# Reshaping a nanobody against ribosomal protein L5

The target is ribosomal protein L5 from Lactococcus.

Target sequence: MIKIPINATKLLGSKVTVDKTIEPVAKTSTESGYTKYRATSPLQPQGFELRVPNGKGAKPTRRQEVVLTDVTVAYVRNRTPKGKYSQEYVVYAEALKLA

Starting nanobody, numbered sequentially along its chain: EVQLVESGGGLVQPGGSLTLSCAASGFSVSTNAMAWYRQAPGKKRELVAGILLGDVALYDDSVKGRFTISRDNAKNSVYLQMNSLRAEDTAVYYCARTGLYGSGEGDRVWGQGTLVTVSS

In silico complex, binder last:
Amino acid sequence: MIKIPINATKLLGSKVTVDKTIEPVAKTSTESGYTKYRATSPLQPQGFELRVPNGKGAKPTRRQEVVLTDVTVAYVRNRTPKGKYSQEYVVYAEALKLA
Amino acid sequence: EVQLVESGGGLVQPGGSLTLSCAASGFSVSTNAMAWYRQAPGKKRELVAGILLGDVALYDDSVKGRFTISRDNAKNSVYLQMNSLRAEDTAVYYCARTGLYGSGEGDRVWGQGTLVTVSS
Repeated sequence: MIKIPINATKLLGSKVTVDKTIEPVAKTSTESGYTKYRATSPLQPQGFELRVPNGKGAKPTRRQEVVLTDVTVAYVRNRTPKGKYSQEYVVYAEALKLA
Repeated sequence: EVQLVESGGGLVQPGGSLTLSCAASGFSVSTNAMAWYRQAPGKKRELVAGILLGDVALYDDSVKGRFTISRDNAKNSVYLQMNSLRAEDTAVYYCARTGLYGSGEGDRVWGQGTLVTVSS
């Protein structure tokens, strides 16, 4: 999986809000572990999944603004809620801190 | 209403070039990730190229160096420049709007496709 550095302000806007922590994902032989967050931002008001390496993300207890480090995007195959697969752009950050 | 209309397909000889166009309406290409897919007879639809915000392009390995994705925000359009075409590039090509993962399954929009045939 190739992660492409992205101008975070251009993709997301001036701030990012984490709505909740979804779940951690354990590492595999081919991919490091990460925690999923549900987030929103001015340019993505419909929401998106944010993935942050395990141990590099704070754990918000409520909906709140966050600061992301080194935002990237990868084109990955994901299972949809209807049990199908789709290839989607997924947002990653190397760290997440509470603002 | 959201629509994508592909055009520019046709018959071309191996080694030739073709430019596909995708006109969008009902949303702005400047604020969305856009992609080209293709489907050859008897095969699954597969990603060819994608373009993210900030004009970051991603390519399938089979087309790197031969195909270029671009967009023109003033015309609300996305393009696929295809060079050095091969018989295995023969397929129906689809333009798509793709959203960021986690926004919901219904964010993907497809065009009806344009046929590219590479044959001598």

However plausible they look, the structures and binding effects described here are all computed, not measured.

## Trial 1: L100->F

The binder's L100, in the CDR3 loop, nestles against target L11, Q44, F48 and V91. What happens with phenylalanine there?

Prediction: The variant is inferior to the start by the score, and the model cannot place it reliably. A rigid ring may fit this mostly hydrophobic patch less well than leucine.

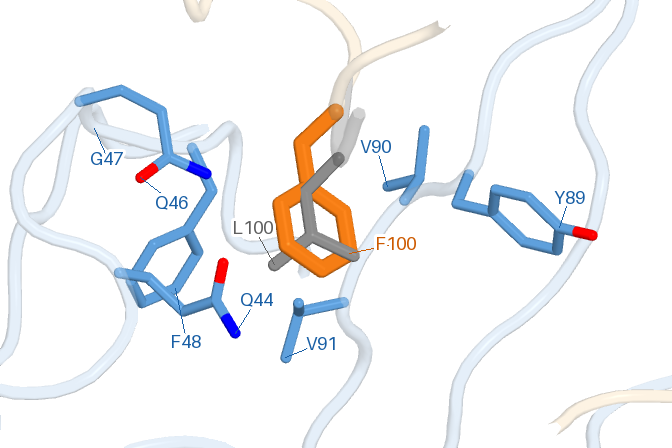
L100->F near target Q44, F48 and V91, with the old side chain gray, the new one orange and target residues blue. Here and below, any dashes link polar atoms that lie close in one sampled model; the discussion ignores those that don't recur across predictions.

## Trial 2: S28->T

Binder S28, in CDR1, makes no lasting contact with the target. Does threonine's extra methyl group matter?

Prediction: The score is about level, as might be expected away from the interface, though the pose is uncertain. The swap is not kept.

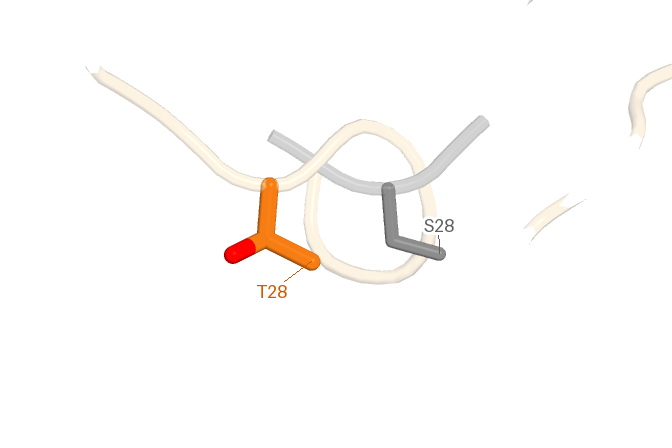
S28->T, with no target residue near enough to draw.

## Trial 3: R108->H

In CDR3, R108 forms a salt bridge with target E88. How does a shorter, mostly neutral histidine compare?

Prediction: By the model, binding is about as likely as before, and arginine stays. H108 only grazes target Y75, Q87 and E88. Packing is redistributed elsewhere, with binder L47 meeting target Y89 as binder A33 leaves it. The salt bridge may be dispensable, or the new packing may compensate.

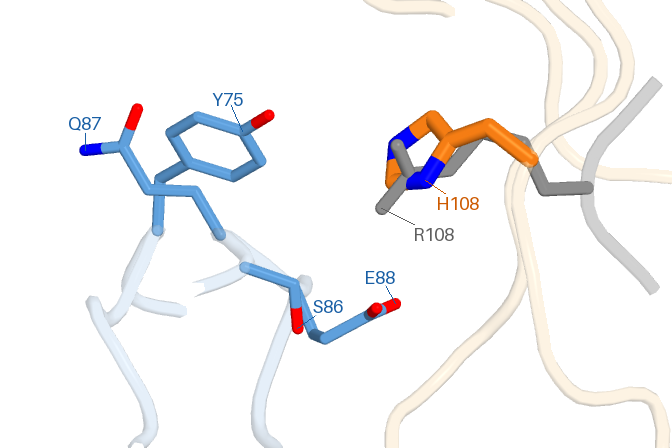
R108->H beside target Y75, Q87 and E88.

## Trial 4: A33->V + Y101->W

CDR1's A33 rests on target Y89. CDR3's Y101 makes backbone-to-backbone hydrogen bonds with target E49 and Y89 and lies against E49, N78, E88 and V90. What if both side chains grow?

Prediction: The model finds this pair less likely to bind and settles on no clear pose. Crowding is plausible at either position.

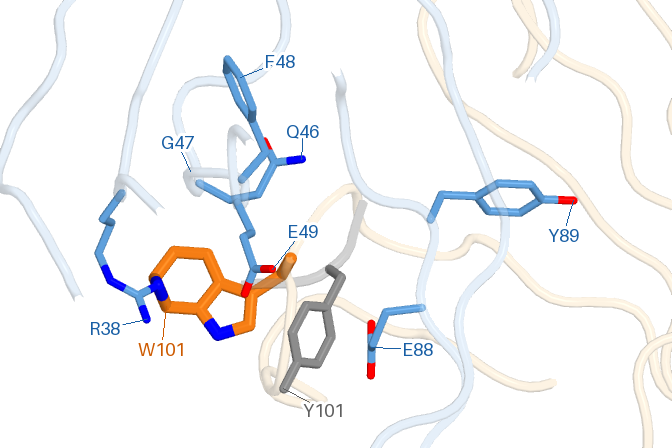
Y101->W among target E49, E88 and Y89.

## Trial 5: L100->V + S103->V

Binder L100 sits in the patch around target F48 and V91, while S103, also in CDR3, touches target Q46. How does valine fare at both?

Prediction: By the score, the result is inferior, with no dependable pose. Valine may fall short of leucine's reach, although the effects of the two swaps cannot be separated.

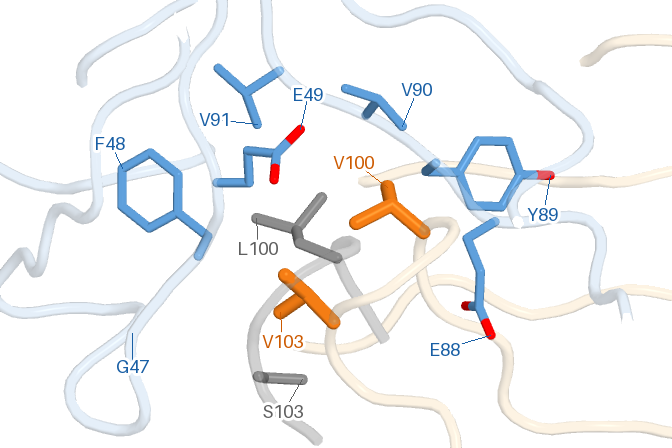
L100->V + S103->V laid onto the earlier pose, near target G47, F48 and V91.

## Trial 6: G54->Q + R108->N

G54, in CDR2, has no consistent partner, and binder R108 pairs with target E88. What do two neutral amides do?

Prediction: Binding is less likely by the model, and the pose is unresolved. Histidine is tolerated at 108, so losing the salt bridge seems an incomplete explanation; glycine's flexibility may matter too. The start remains the best design so far.

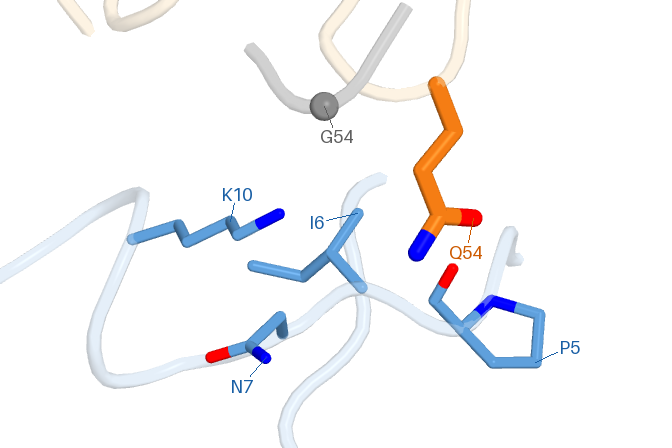
G54->Q near target P5, I6 and K10.

## Trial 7: G99->R + Y101->K

CDR3's G99 brushes target E88 and Y89. Binder Y101 lies against E88 while bonding to the target's backbone. What follows from making both positive?

Prediction: This pair is superior by the score and becomes the best design so far. R99 and K101 each form a salt bridge with target E88, and K101 preserves the backbone bonds to E49 and Y89. Some CDR1 and CDR2 contacts also shift. Matching an acidic stretch of the target probably helps, though neither swap can take sole credit.

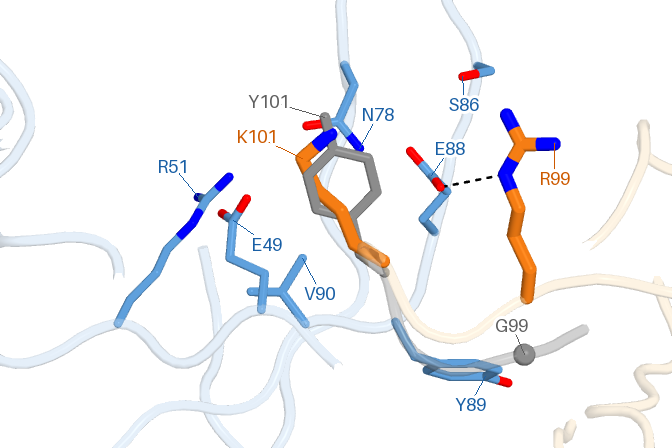
G99->R + Y101->K with target E49, E88 and Y89.

## Trial 8: A33->S + K101->Y

Binder A33 now lacks a steady contact, while K101 holds its backbone bonds and its bridge to target E88. What if tyrosine returns, alongside a serine at 33?

Prediction: The variant is less likely to bind than the best design so far, by the model, and its placement is unclear. That fits a useful charge at 101, but the serine could also contribute.

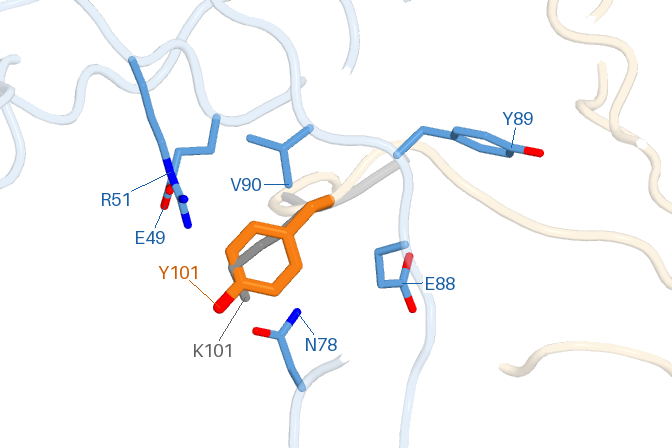
K101->Y near target E49, N78 and E88.

## Trial 9: A33->N + S103->W

Binder A33 has no regular partner, and S103 only skims target Q46, G47 and F48. How do larger residues fare here?

Prediction: The score rates this design superior, and both swaps carry forward. W103 spreads over target R38, A39, G47 and F48, while binder N33 lightly touches target L11 and Q44. The broad indole ring looks like the main contributor, since it can cover both arginine and aromatic surfaces, but it is not tested alone.

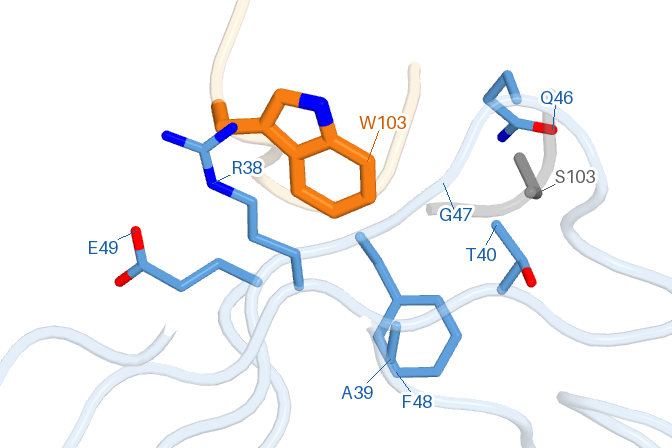
S103->W by target R38, A39 and F48, with the old binder laid onto the new pose.

## Trial 10: L100->Y + W103->E

Binder L100 and W103 both lean on target F48, with W103 also covering R38. Can tyrosine and glutamate take their places?

Prediction: The model makes binding far less likely and offers no trustworthy pose. Glutamate could in principle pair with target R38, but disturbing both hydrophobic contacts probably costs more.

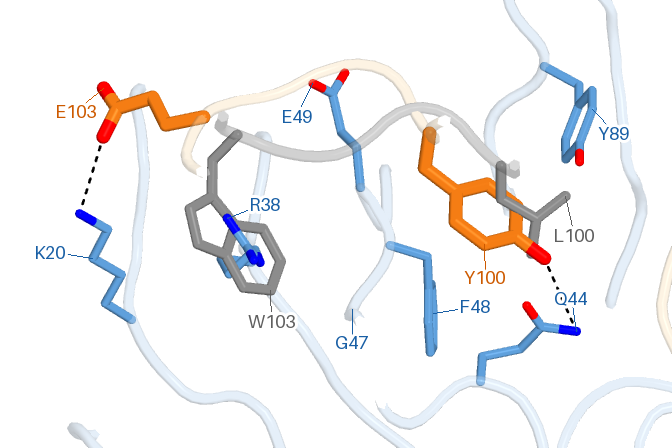
L100->Y + W103->E near target R38, Q44 and F48.

## Trial 11: L53->F + L100->F

CDR2's L53 touches target L11 and L43, and binder L100 meets L11, Q44, F48 and V91. What if both leucines become aromatic?

Prediction: This variant is far inferior by the score, with no reliable placement. Both positions stay hydrophobic, which suggests that shape matters, as in trial 1.

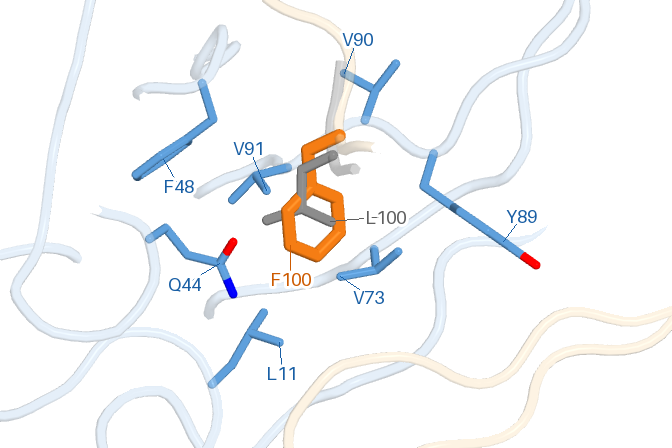
L100->F amid target L11, F48 and V91.

## Trial 12: N33->T + L100->S

Binder N33 grazes target L11 and Q44, part of the patch that L100 occupies. What do two small hydroxyl side chains offer?

Prediction: They leave the design less likely to bind, by the model. The pose shifts: T33 meets target Y89, while S100 touches F48 and Y89 and hydrogen-bonds to the backbone of E49 and Y89. Binder K101 loses its backbone bond to target E49. The new polar bonds apparently do not repay what is lost.

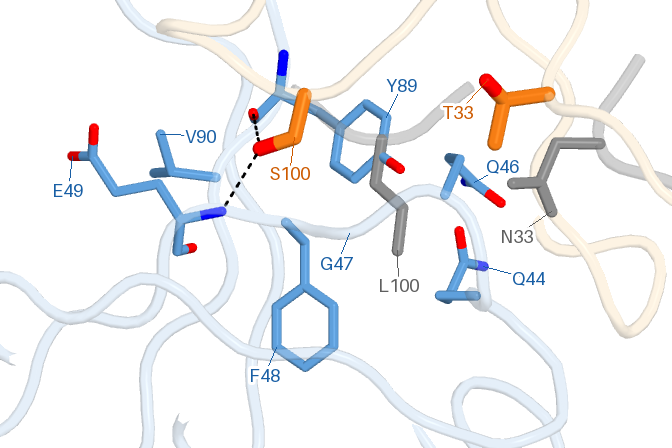
N33->T + L100->S with target F48, E49 and Y89.

## Trial 13: G54->K + L100->D

Binder G54 just reaches target K10, and L100 sits against target F48 and V91. How does a charge at each position play out?

Prediction: By the score, the pair is far inferior, and no clear pose emerges. Burying aspartate in a hydrophobic patch is probably costly, and the new lysine might repel target K10.

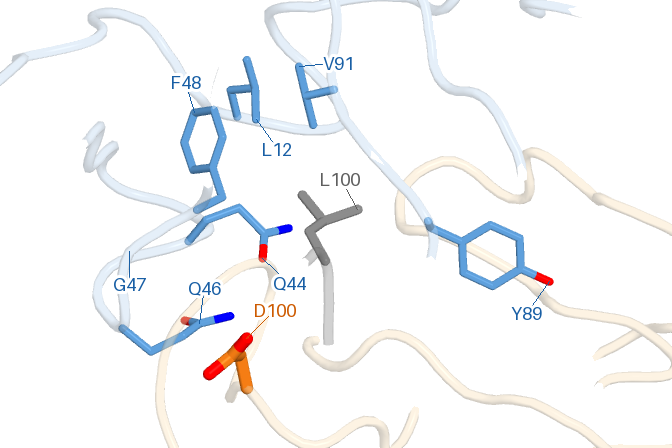
L100->D laid onto the earlier pose, near target Q44, F48 and V91.

## Trial 14: W103->S + R108->N

Binder W103 covers target R38, A39, G47 and F48, while R108 bridges to target E88. What happens when both shrink?

Prediction: The design is inferior by the score. S103 only skirts target Q46, G47 and F48, and N108 finds no stable partner, although binder K101 regains a bridge to target E88. The result is consistent with useful tryptophan packing, but N108 may share the blame.

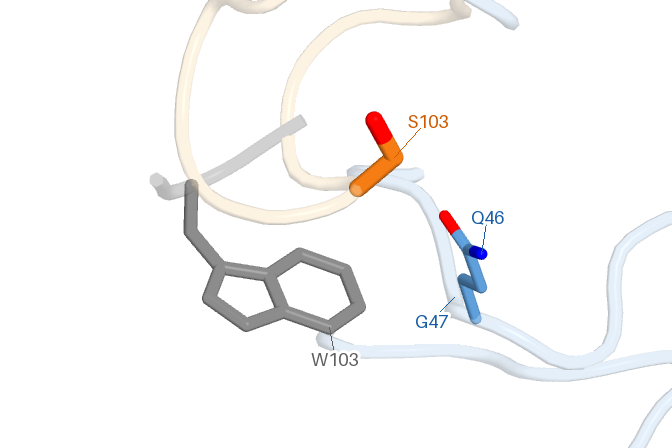
W103->S near target Q46 and G47, with the old binder laid onto the new pose.

## Trial 15: G50->S + L100->N

The backbone of G50, in CDR2, hydrogen-bonds to target Y89, and binder L100 occupies its patch by target F48. Do serine and asparagine suit these spots?

Prediction: Binding becomes far less likely by the model, which cannot settle the pose. Asparagine is close to leucine in size but polar, so it may suit the patch poorly. Serine could also crowd its surroundings.

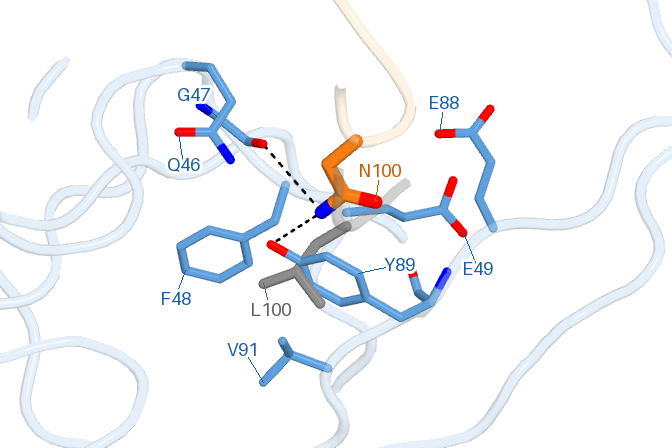
L100->N beside target F48, Y89 and V91.

## Trial 16: L58->N

CDR2's L58 contacts target I4, V73 and Y89, and its backbone hydrogen-bonds to Y89. What does asparagine do here?

Prediction: The swap is superior by the score and joins the best design so far. N58 both rests against target Y89 and hydrogen-bonds to it. Binder L47 loses its contact with that tyrosine, and W103 with target A39. An amide may suit the tyrosine's polar edge, but the contacts alone do not explain the gain.

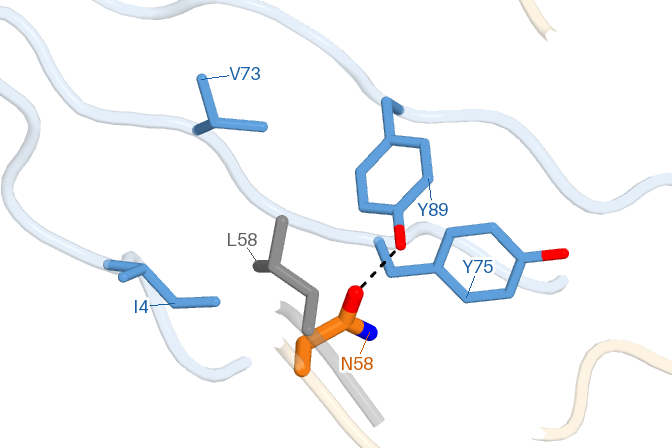
L58->N with target I4, V73, Y75 and Y89.

## Trial 17: R99->L + L100->P

Binder R99 now only brushes target Q46 and Y89, while L100 presses on Q44, F48 and V91. How does the loop take leucine and proline?

Prediction: The model judges binding far less likely and yields no convincing pose. Proline may distort the backbone next to binder K101, which must line up with the target's strands.

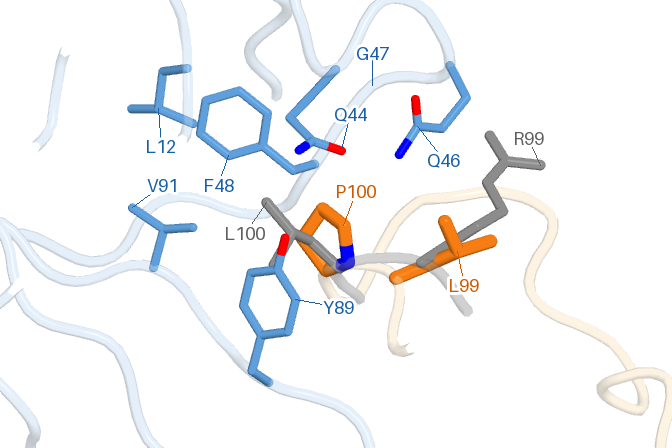
R99->L + L100->P near target Q46, F48 and Y89.

## Trial 18: L52->I + R108->K

CDR2's L52 lies on target V73 and Y89, and binder R108 now hydrogen-bonds to the backbone of target Q87. What comes of two conservative swaps?

Prediction: The outcome is far inferior by the score. I52 keeps the same partners, but K108 has no steady contact, and the binder's framework residue R45 loses its backbone hydrogen bond to target Q87. A looser hold on Q87 may contribute, though neither swap is isolated.

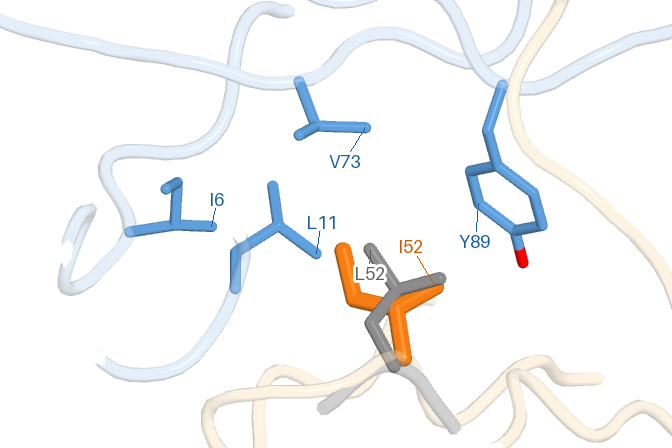
L52->I among target I6, L11, V73 and Y89.

## The resulting design: A33->N + L58->N + G99->R + Y101->K + S103->W

The overall best design comes from trial 16 and includes the swaps from trials 7 and 9. It is far superior to the start by the score, and its interface is predicted with confidence.

Final sequence: EVQLVESGGGLVQPGGSLTLSCAASGFSVSTNNMAWYRQAPGKKRELVAGILLGDVANYDDSVKGRFTISRDNAKNSVYLQMNSLRAEDTAVYYCARTRLKGWGEGDRVWGQGTLVTVSS

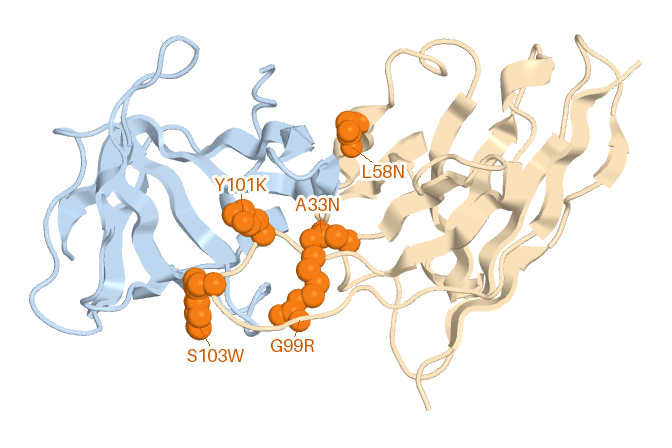
The whole final complex, with the target pale blue, the binder pale orange and the side chains changed from the start as orange spheres.

## What this target wants from a binder

The predictions favor a CDR3 that pairs its backbone with target E49 and Y89 while covering F48. Leucine is preferred at binder position 100: every variant replacing it is inferior, although only phenylalanine is tested alone. Lysine at 101 keeps the backbone bonds and complements target E88, and a broad aromatic at 103 covers target R38 and F48. Binder R99 and N33 arrive together with those two swaps, so their own value is uncertain.

In CDR2, the model favors leucine at 52 against target V73 and Y89, and a hydrogen-bonding asparagine at 58 beside Y89. The binder's framework takes part too: K44 and E46 meet target Y85, R45 and L47 bond to target Q87, and D60 pairs with target R77.

The predictions argue against changing the size, polarity or backbone geometry at 100, returning to an aromatic at 101, or putting a small or acidic residue at 103. They also suggest keeping arginine at 108 once it reaches target Q87. Most of these cautions rest on paired swaps, so they are firmer for the combinations than for any single residue.